The target is the type VI secretion system needle protein Hcp from Bacteroidales.

Target sequence: MAFKATLIMDQQKTSAAEVEAYNGKKYELVECEYEFYQSLDESSKPASRPQSGLIKFVMPAQGDDDLFFYNWMFNRAETHDGTIEMLLSTDDNQKKYLHLFFEDAYLVNMYQYFNNSNSLLVRTKITLSARKFTFGGSANFENDWITR

Starting minibinder sequence: NEDVREMERLLAELEAEGKLSPEQLQLIRERIQAFKDYLYYINRDKAKAFDALGRIIWLAMKIAKDTPGLKVRIKKEEDGDLNVQITRLGPHHN

Modelled complex:
Amino acid sequence: MAFKATLIMDQQKTSAAEVEAYNGKKYELVECEYEFYQSLDESSKPASRPQSGLIKFVMPAQGDDDLFFYNWMFNRAETHDGTIEMLLSTDDNQKKYLHLFFEDAYLVNMYQYFNNSNSLLVRTKITLSARKFTFGGSANFENDWITR
Amino acid sequence: NEDVREMERLLAELEAEGKLSPEQLQLIRERIQAFKDYLYYINRDKAKAFDALGRIIWLAMKIAKDTPGLKVRIKKEEDGDLNVQITRLGPHHN
């Protein structure tokens, strides 16, 4: 089984058709990583929101036709929402979609590097810190698990 | 297999500490079962294996939300592998 990941900025999407039709900022991810937790002693303090870990992802570096992350780098007080869609395909051509929705993300770090000794491919690694995460499975999975 | 043993070890530790509700412990048992279902179905019924994988991920997220002191790390690797880990926060986390 192999996952593919797509990032969509400034829109929360709920279906593969909505992701496919989106004409805004959409990026194929080489890899992505995220974590979250709640601390043991945080329940008695203001804003008992979950403490998110960082959202980290790698994509091919964007050229002059897409300055979204560069502009965000210069305006680090801005927050943005987004969606990471993970597509799972099997040898049988079955497809499942998992969606991570995040809100009020800040750009923590951005850097570029080479990650292929046989080419000059440049990759961009982005680190975000989001206030809120919502994890949505495929509609079939969530309906089957929760309603059954 | 290694993930099942790690989760069973975590469950035993949390049960011995006595600080979690039966509902919180049940979520961990359900995730262990989802892993076992995945291992059973991966060579028998790939649709059911996919459903189990989704439950593994969803339960990890819910466990981390409902159980202070646990961290979930999810990583999609370049080769398409998905890694979903639940670990304890260290004593220096809030």

All structures and changes in binding described here were predicted by computation, and none was verified experimentally.

## Candidate 1: Positions 71 and 75

Lys71Glu and Lys75Glu reversed two charges on the binder's first strand. Lys71 had formed a salt bridge with target Glu35 and packed against Tyr37, while Lys75 lay against target Glu33. The candidate was predicted to bind much more weakly, and no reliable complex emerged. Repulsion from the target's acidic strand was a likely cause, although the two substitutions could not be judged separately.

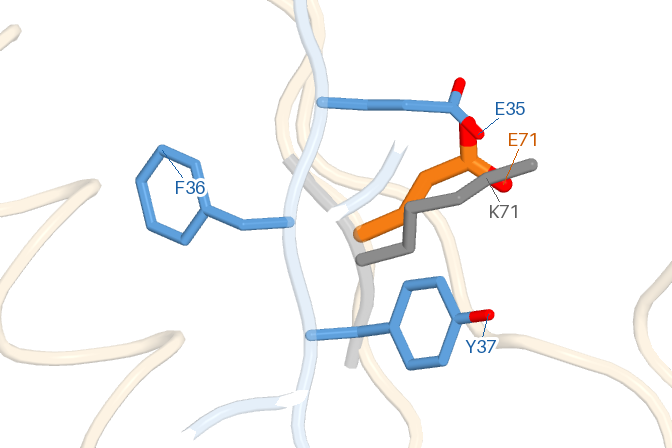
Lys71Glu overlaid on the earlier pose near target Glu35, Phe36 and Tyr37, with the old side chain gray, the new one orange and target residues blue. Throughout, dashed lines are the polar contacts of just the one model drawn; the text goes by what most predictions agree on, which may be fewer bonds.

## Candidate 2: Positions 50 and 61

Phe50Leu and Met61Tyr altered the binder's third helix. Phe50 had rested on target Met1, Leu88, Thr90 and Lys96, and Met61 on target Phe36 and Phe135. The calculation strongly disfavored the pair and could not place the binder with confidence. A smaller side chain at 50 or a bulkier, more rigid one at 61 might have spoiled the packing.

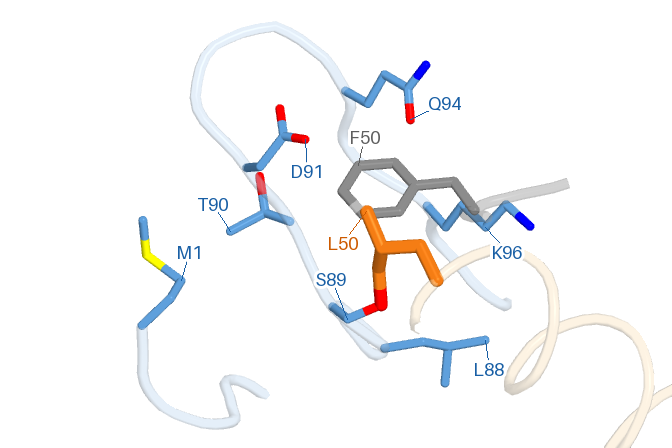
Phe50Leu with target Met1, Leu88, Thr90 and Lys96.

## Candidate 3: Position 75

Lys75Gln neutralized the binder lysine lying against target Glu33. Predicted binding was greatly reduced, and the binding mode became uncertain. Glutamine is also long and polar, so the missing positive charge probably mattered, even though the starting model showed no salt bridge here.

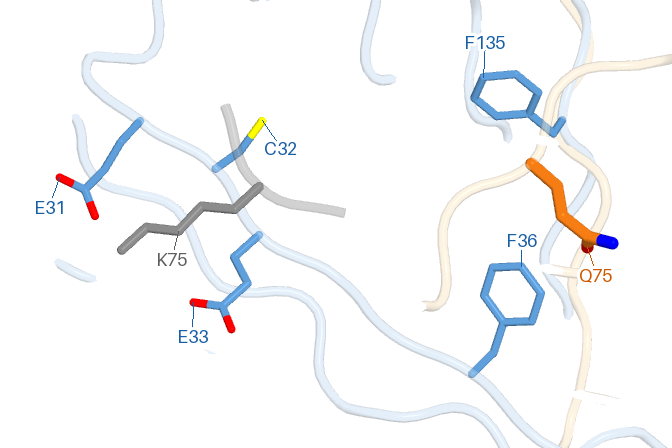
Lys75Gln overlaid on the earlier pose near target Glu31, Cys32 and Glu33.

## Candidate 4: Positions 59 and 65

Leu59Glu and Lys65Tyr were introduced together in the third helix. Leu59 had no consistent contact with the target, whereas Lys65 made a backbone hydrogen bond with target Gln38. The combination was predicted to be highly deleterious and gave no dependable complex. Glutamate may have disturbed the binder's own packing, or tyrosine may have fitted poorly, but the contacts did not settle the question.

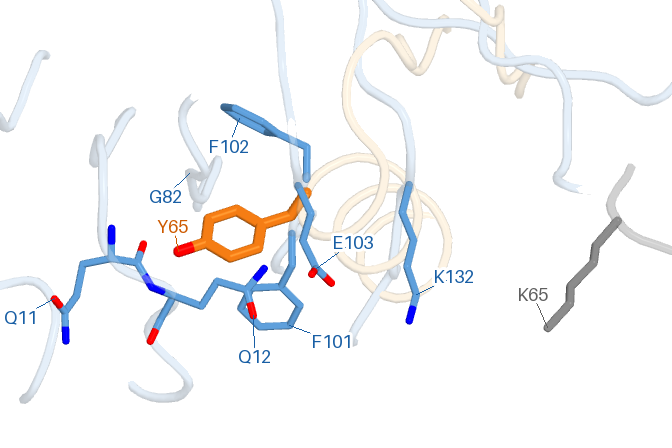
Lys65Tyr overlaid on the earlier pose, with target residues including Gln11, Phe101, Glu103 and Lys132.

## Candidate 5: Position 50

Phe50Tyr added a hydroxyl to the binder ring that touched target Met1, Leu88, Thr90 and Lys96. Predicted binding was essentially unchanged, and the substitution was not kept. Tyr50 packed against target Met1 and Ser89, while binder Ile57 picked up Leu88. The site appeared to accept either aromatic ring, with rearranged contacts but no net gain.

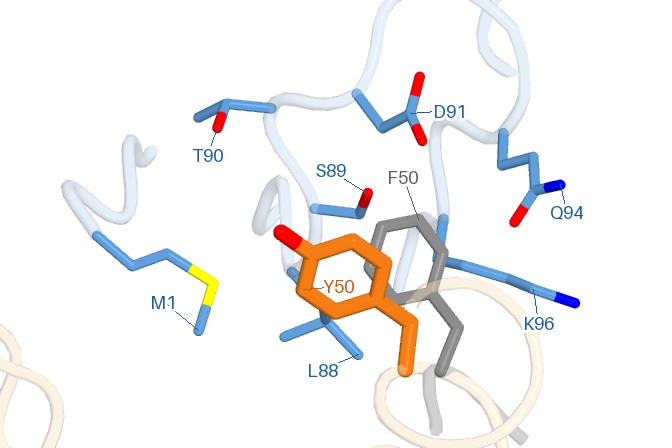
Phe50Tyr with target Met1, Leu88, Ser89, Thr90 and Lys96.

## Candidate 6: Positions 55 and 68

This candidate combined Arg55Met with Pro68Trp. Binder Arg55 had only grazed target Trp145, and Pro68, in the loop after the third helix, had packed against target Gln38 and Leu40. The pair was strongly disfavored by the calculation, with no well-defined docking. Replacing a compact, rigid proline may have distorted the approach to the first strand, though Arg55Met could also have contributed.

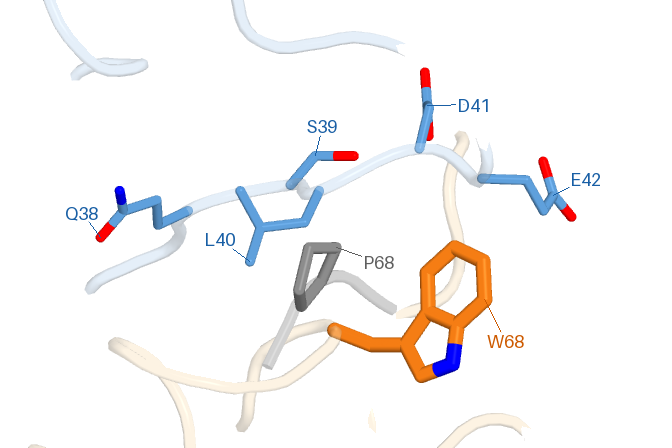
Pro68Trp with target Gln38, Ser39 and Leu40.

## Candidate 7: Position 50

Phe50Leu was tried alone, replacing the binder ring that contacted target Met1, Leu88, Thr90 and Lys96. The candidate was predicted to bind far more weakly and lacked a reliable placement. Since tyrosine had been tolerated, the site probably needed a broad aromatic surface and not merely hydrophobicity. This substitution was enough to account for the result of candidate 2, leaving the effect of Met61Tyr unknown.

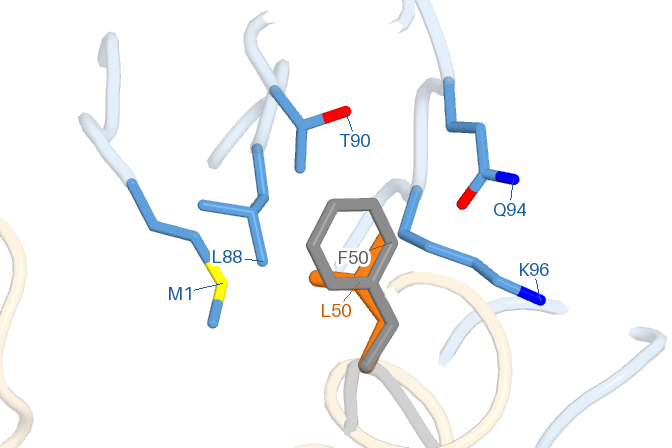
Phe50Leu overlaid on the earlier pose near target Met1, Leu88, Thr90 and Lys96.

## Candidate 8: Position 73

Arg73Tyr replaced a first-strand arginine that lay across target Glu33 and Glu35 and formed a salt bridge with Glu33. Predicted binding was reduced, and the complex could not be modelled confidently. Tyrosine cannot supply that ion pair, which again suggested a preference for positive charge along this strand. The starting sequence remained the working design.

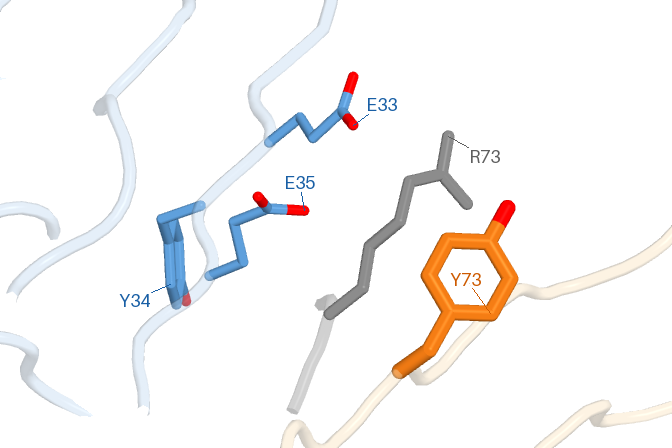
Arg73Tyr overlaid on the earlier pose near target Glu33, Tyr34 and Glu35.

## Candidate 9: Position 76

Lys76Pro changed a residue late in the binder's first strand. The lysine had packed on target Phe3, hydrogen-bonded to the backbone of Val30 and paired backbone to backbone with Cys32. The candidate was predicted to bind more tightly and became the working design.

Pro76 lost those hydrogen bonds but packed against target Phe3, Cys32 and Met86, and the binder shifted. Binder Ile57 reached target Phe141, Ile74 reached Phe135, and Lys75 formed a salt bridge with Glu33. The Lys71 salt bridge to target Glu35 disappeared, as did the packing of Glu78 on Val30 and an unfavorable approach of Glu77 to Glu31. The largely nonpolar site probably suited a ring better than a charged chain, although the shift may also have helped.

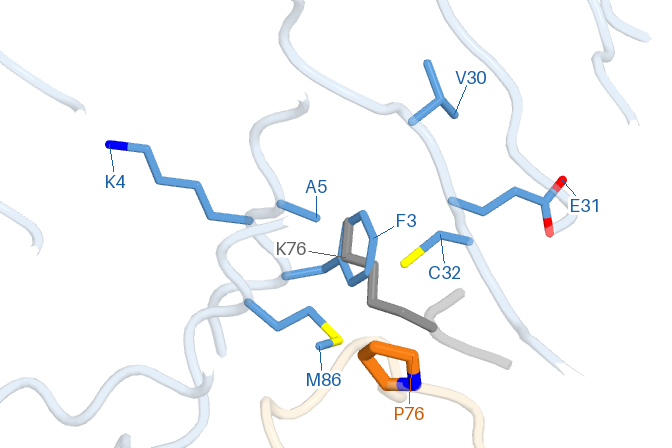
Lys76Pro with target Phe3, Val30, Cys32 and Met86.

## Candidate 10: Position 61

Met61Arg put a charge on the helical residue that had packed against target Phe36 and Phe135. The substitution was predicted to be severely deleterious, and no convincing complex was obtained. Methionine adapts well to aromatic neighbors, whereas burying arginine there would probably cost hydration without supplying a countercharge.

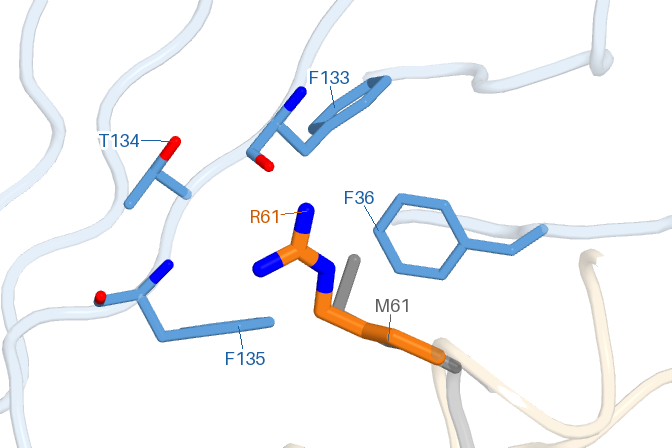
Met61Arg overlaid on the earlier pose near target Phe36, Phe133 and Phe135.

## Candidate 11: Position 47

Ala47Glu lengthened a third-helix side chain that had made no lasting contact with the target. The calculation favored this candidate, which became the working design and retained Pro76. Glu47 formed a salt bridge with target Lys96, and binder Ala64 gained a backbone hydrogen bond with target Gln38. The benefit probably came from reaching a complementary charge that alanine had left unused.

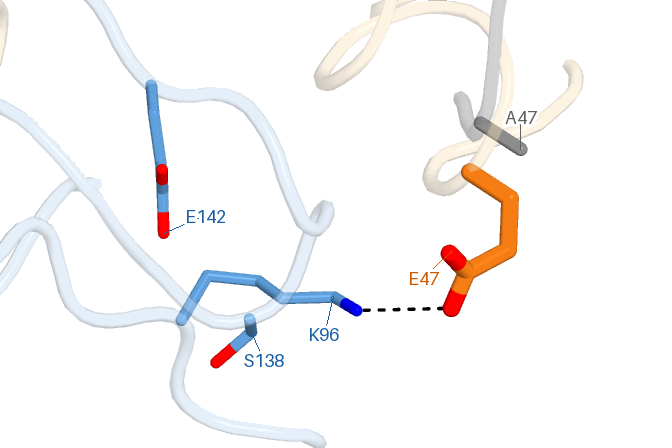
Ala47Glu with target Lys96, Ser138 and Glu142.

## Candidate 12: Position 78

Glu78Gln removed the charge from a binder loop residue whose backbone was hydrogen-bonded to that of target Phe3. It was predicted to be roughly neutral and was not carried forward. Gln78 kept this bond and added one to the backbone of target Val30. The main-chain interaction, available to either residue, seemed to matter more than the charge.

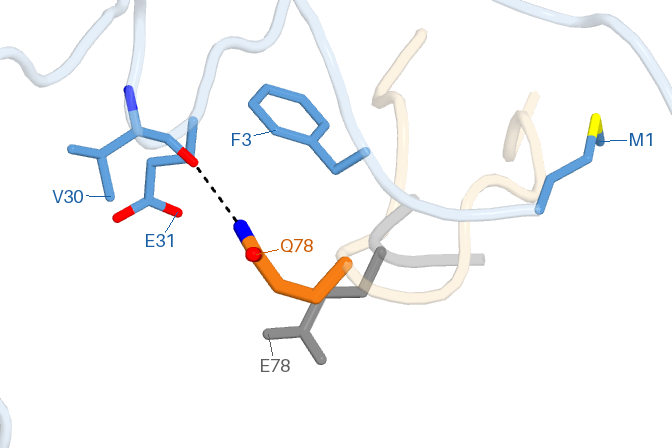
Glu78Gln with target Met1, Phe3, Val30 and Glu31.

## Candidate 13: Position 65

Lys65Glu reversed the charge of a helical residue that, in the working design, made a backbone hydrogen bond with target Gln38 and packed on Trp145. Predicted binding was sharply reduced, leaving the binder's position uncertain. Glutamate may have covered the tryptophan less well than the longer lysine, or been repelled by nearby target Asp144.

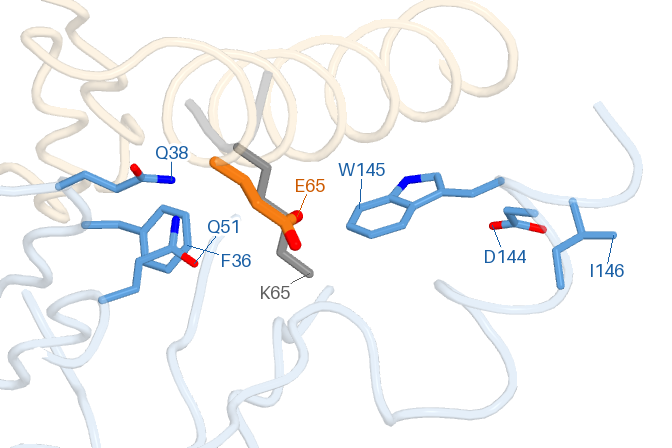
Lys65Glu with target Gln38, Asp144 and Trp145.

## Candidate 14: Position 70

Leu70Phe enlarged a first-strand residue that only brushed target Phe36, Tyr37 and Gln38. The calculation strongly disfavored it. Phe70 remained equally peripheral, but binder Ala64 lost its hydrogen bond with target Gln38 and its packing on Trp145. The larger ring may have acted indirectly, by displacing the neighboring helix.

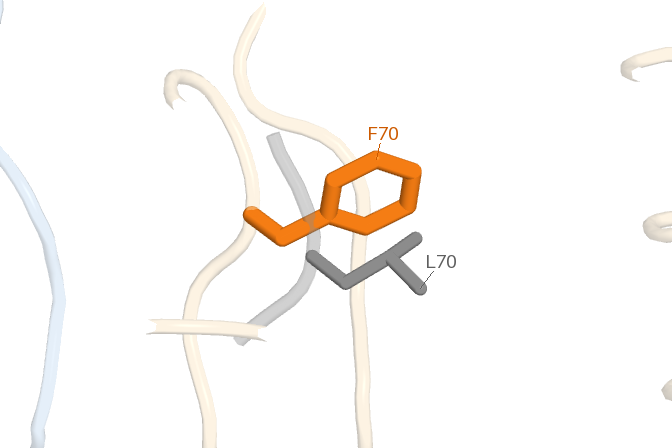
Leu70Phe, with no target residue near enough to be drawn.

## Candidate 15: Position 77

Glu77Ala shortened a first-strand residue that had only a glancing contact with target Phe3. The candidate was predicted to bind much more weakly. Ala77 made no consistent target contact, and elsewhere the binder lost the Glu47 salt bridge to Lys96 and the packing of Ile57 on Phe141 and of Met61 on Asn143. The local contacts did not explain these distant losses.

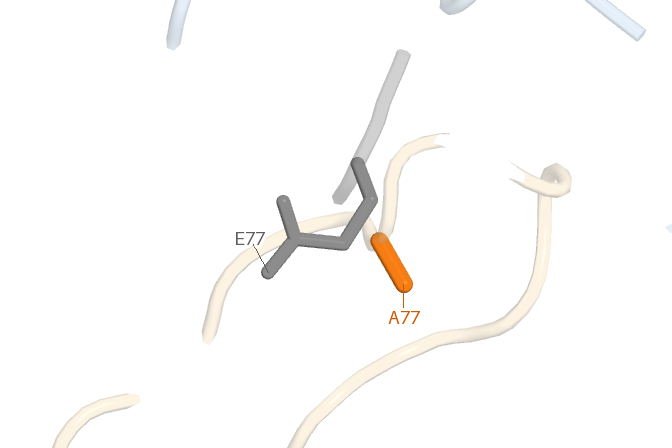
Glu77Ala, with no target residue near enough to be drawn.

## Candidate 16: Positions 60 and 76

Ala60Gly was combined with Pro76His. Binder Ala60, in the third helix, had no regular target contact, while Pro76 packed against target Phe3, Cys32 and Met86. Predicted binding was greatly improved, and this candidate became the working design.

Gly60 also stayed out of contact. His76 packed against target Phe3, Tyr34 and Met86, hydrogen-bonded to Tyr34 and restored the backbone pairing with Cys32. Binder Leu53, Ile57 and Ala64 gained packing on target Leu88, Tyr34 and Phe36, respectively, while Ile74 lost Phe36 and Phe135 and Lys75 lost its salt bridge with Glu33. Histidine plausibly combined the packing of a ring with the backbone NH that proline lacks. Glycine might also have let the helix settle differently, so neither substitution could be credited alone.

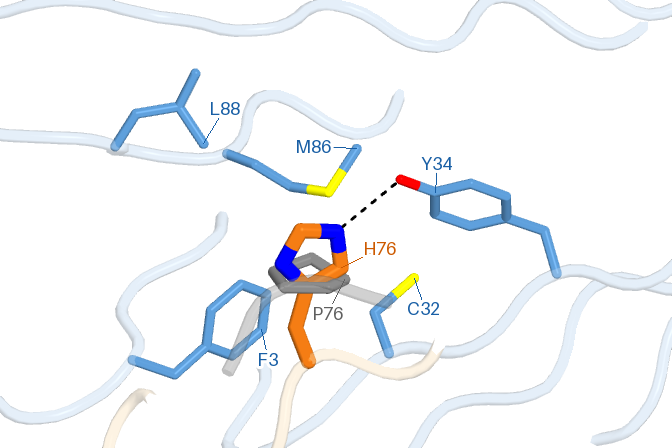
Pro76His with target Phe3, Cys32, Tyr34, Met86 and Leu88.

## The resulting design

Candidate 16 was the best overall, differing from the start by Ala47Glu, Ala60Gly and Lys76His. It was predicted to bind much more tightly than the starting design, with a confidently modelled interface.

Final sequence: NEDVREMERLLAELEAEGKLSPEQLQLIRERIQAFKDYLYYINRDKEKAFDALGRIIWLGMKIAKDTPGLKVRIKHEEDGDLNVQITRLGPHHN

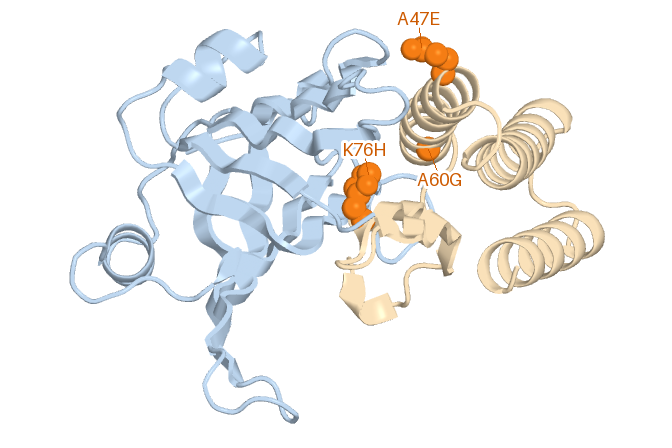
The final complex, with the target pale blue, the binder pale orange and side chains that differ from the start as orange spheres.

The predictions favored a binder that paired its backbone with the target's strand, using positions 69, 72, 74 and 76 against target Gln38, Phe36, Tyr34 and Cys32. Positive side chains suited this acidic stretch: binder Lys71, Arg73 and Lys75 finally formed salt bridges with target Glu35, Glu33 and Glu31. Position 76 favored a ring against target Phe3 and Met86, with histidine also able to hydrogen-bond.

On the third helix, the calculations favored an aromatic residue at 50 and an acidic one at 47, facing target Lys96. Nonpolar Leu53, Ile57, Met61 and Ala64 covered target Leu88, Tyr34, Phe135 and Phe36. The substitutions to avoid, by prediction, were those that removed positive charge at 73 or 75, put leucine at 50, arginine at 61 or glutamate at 65, or replaced Leu70 with phenylalanine or Glu77 with alanine, even though these last two residues scarcely met the target.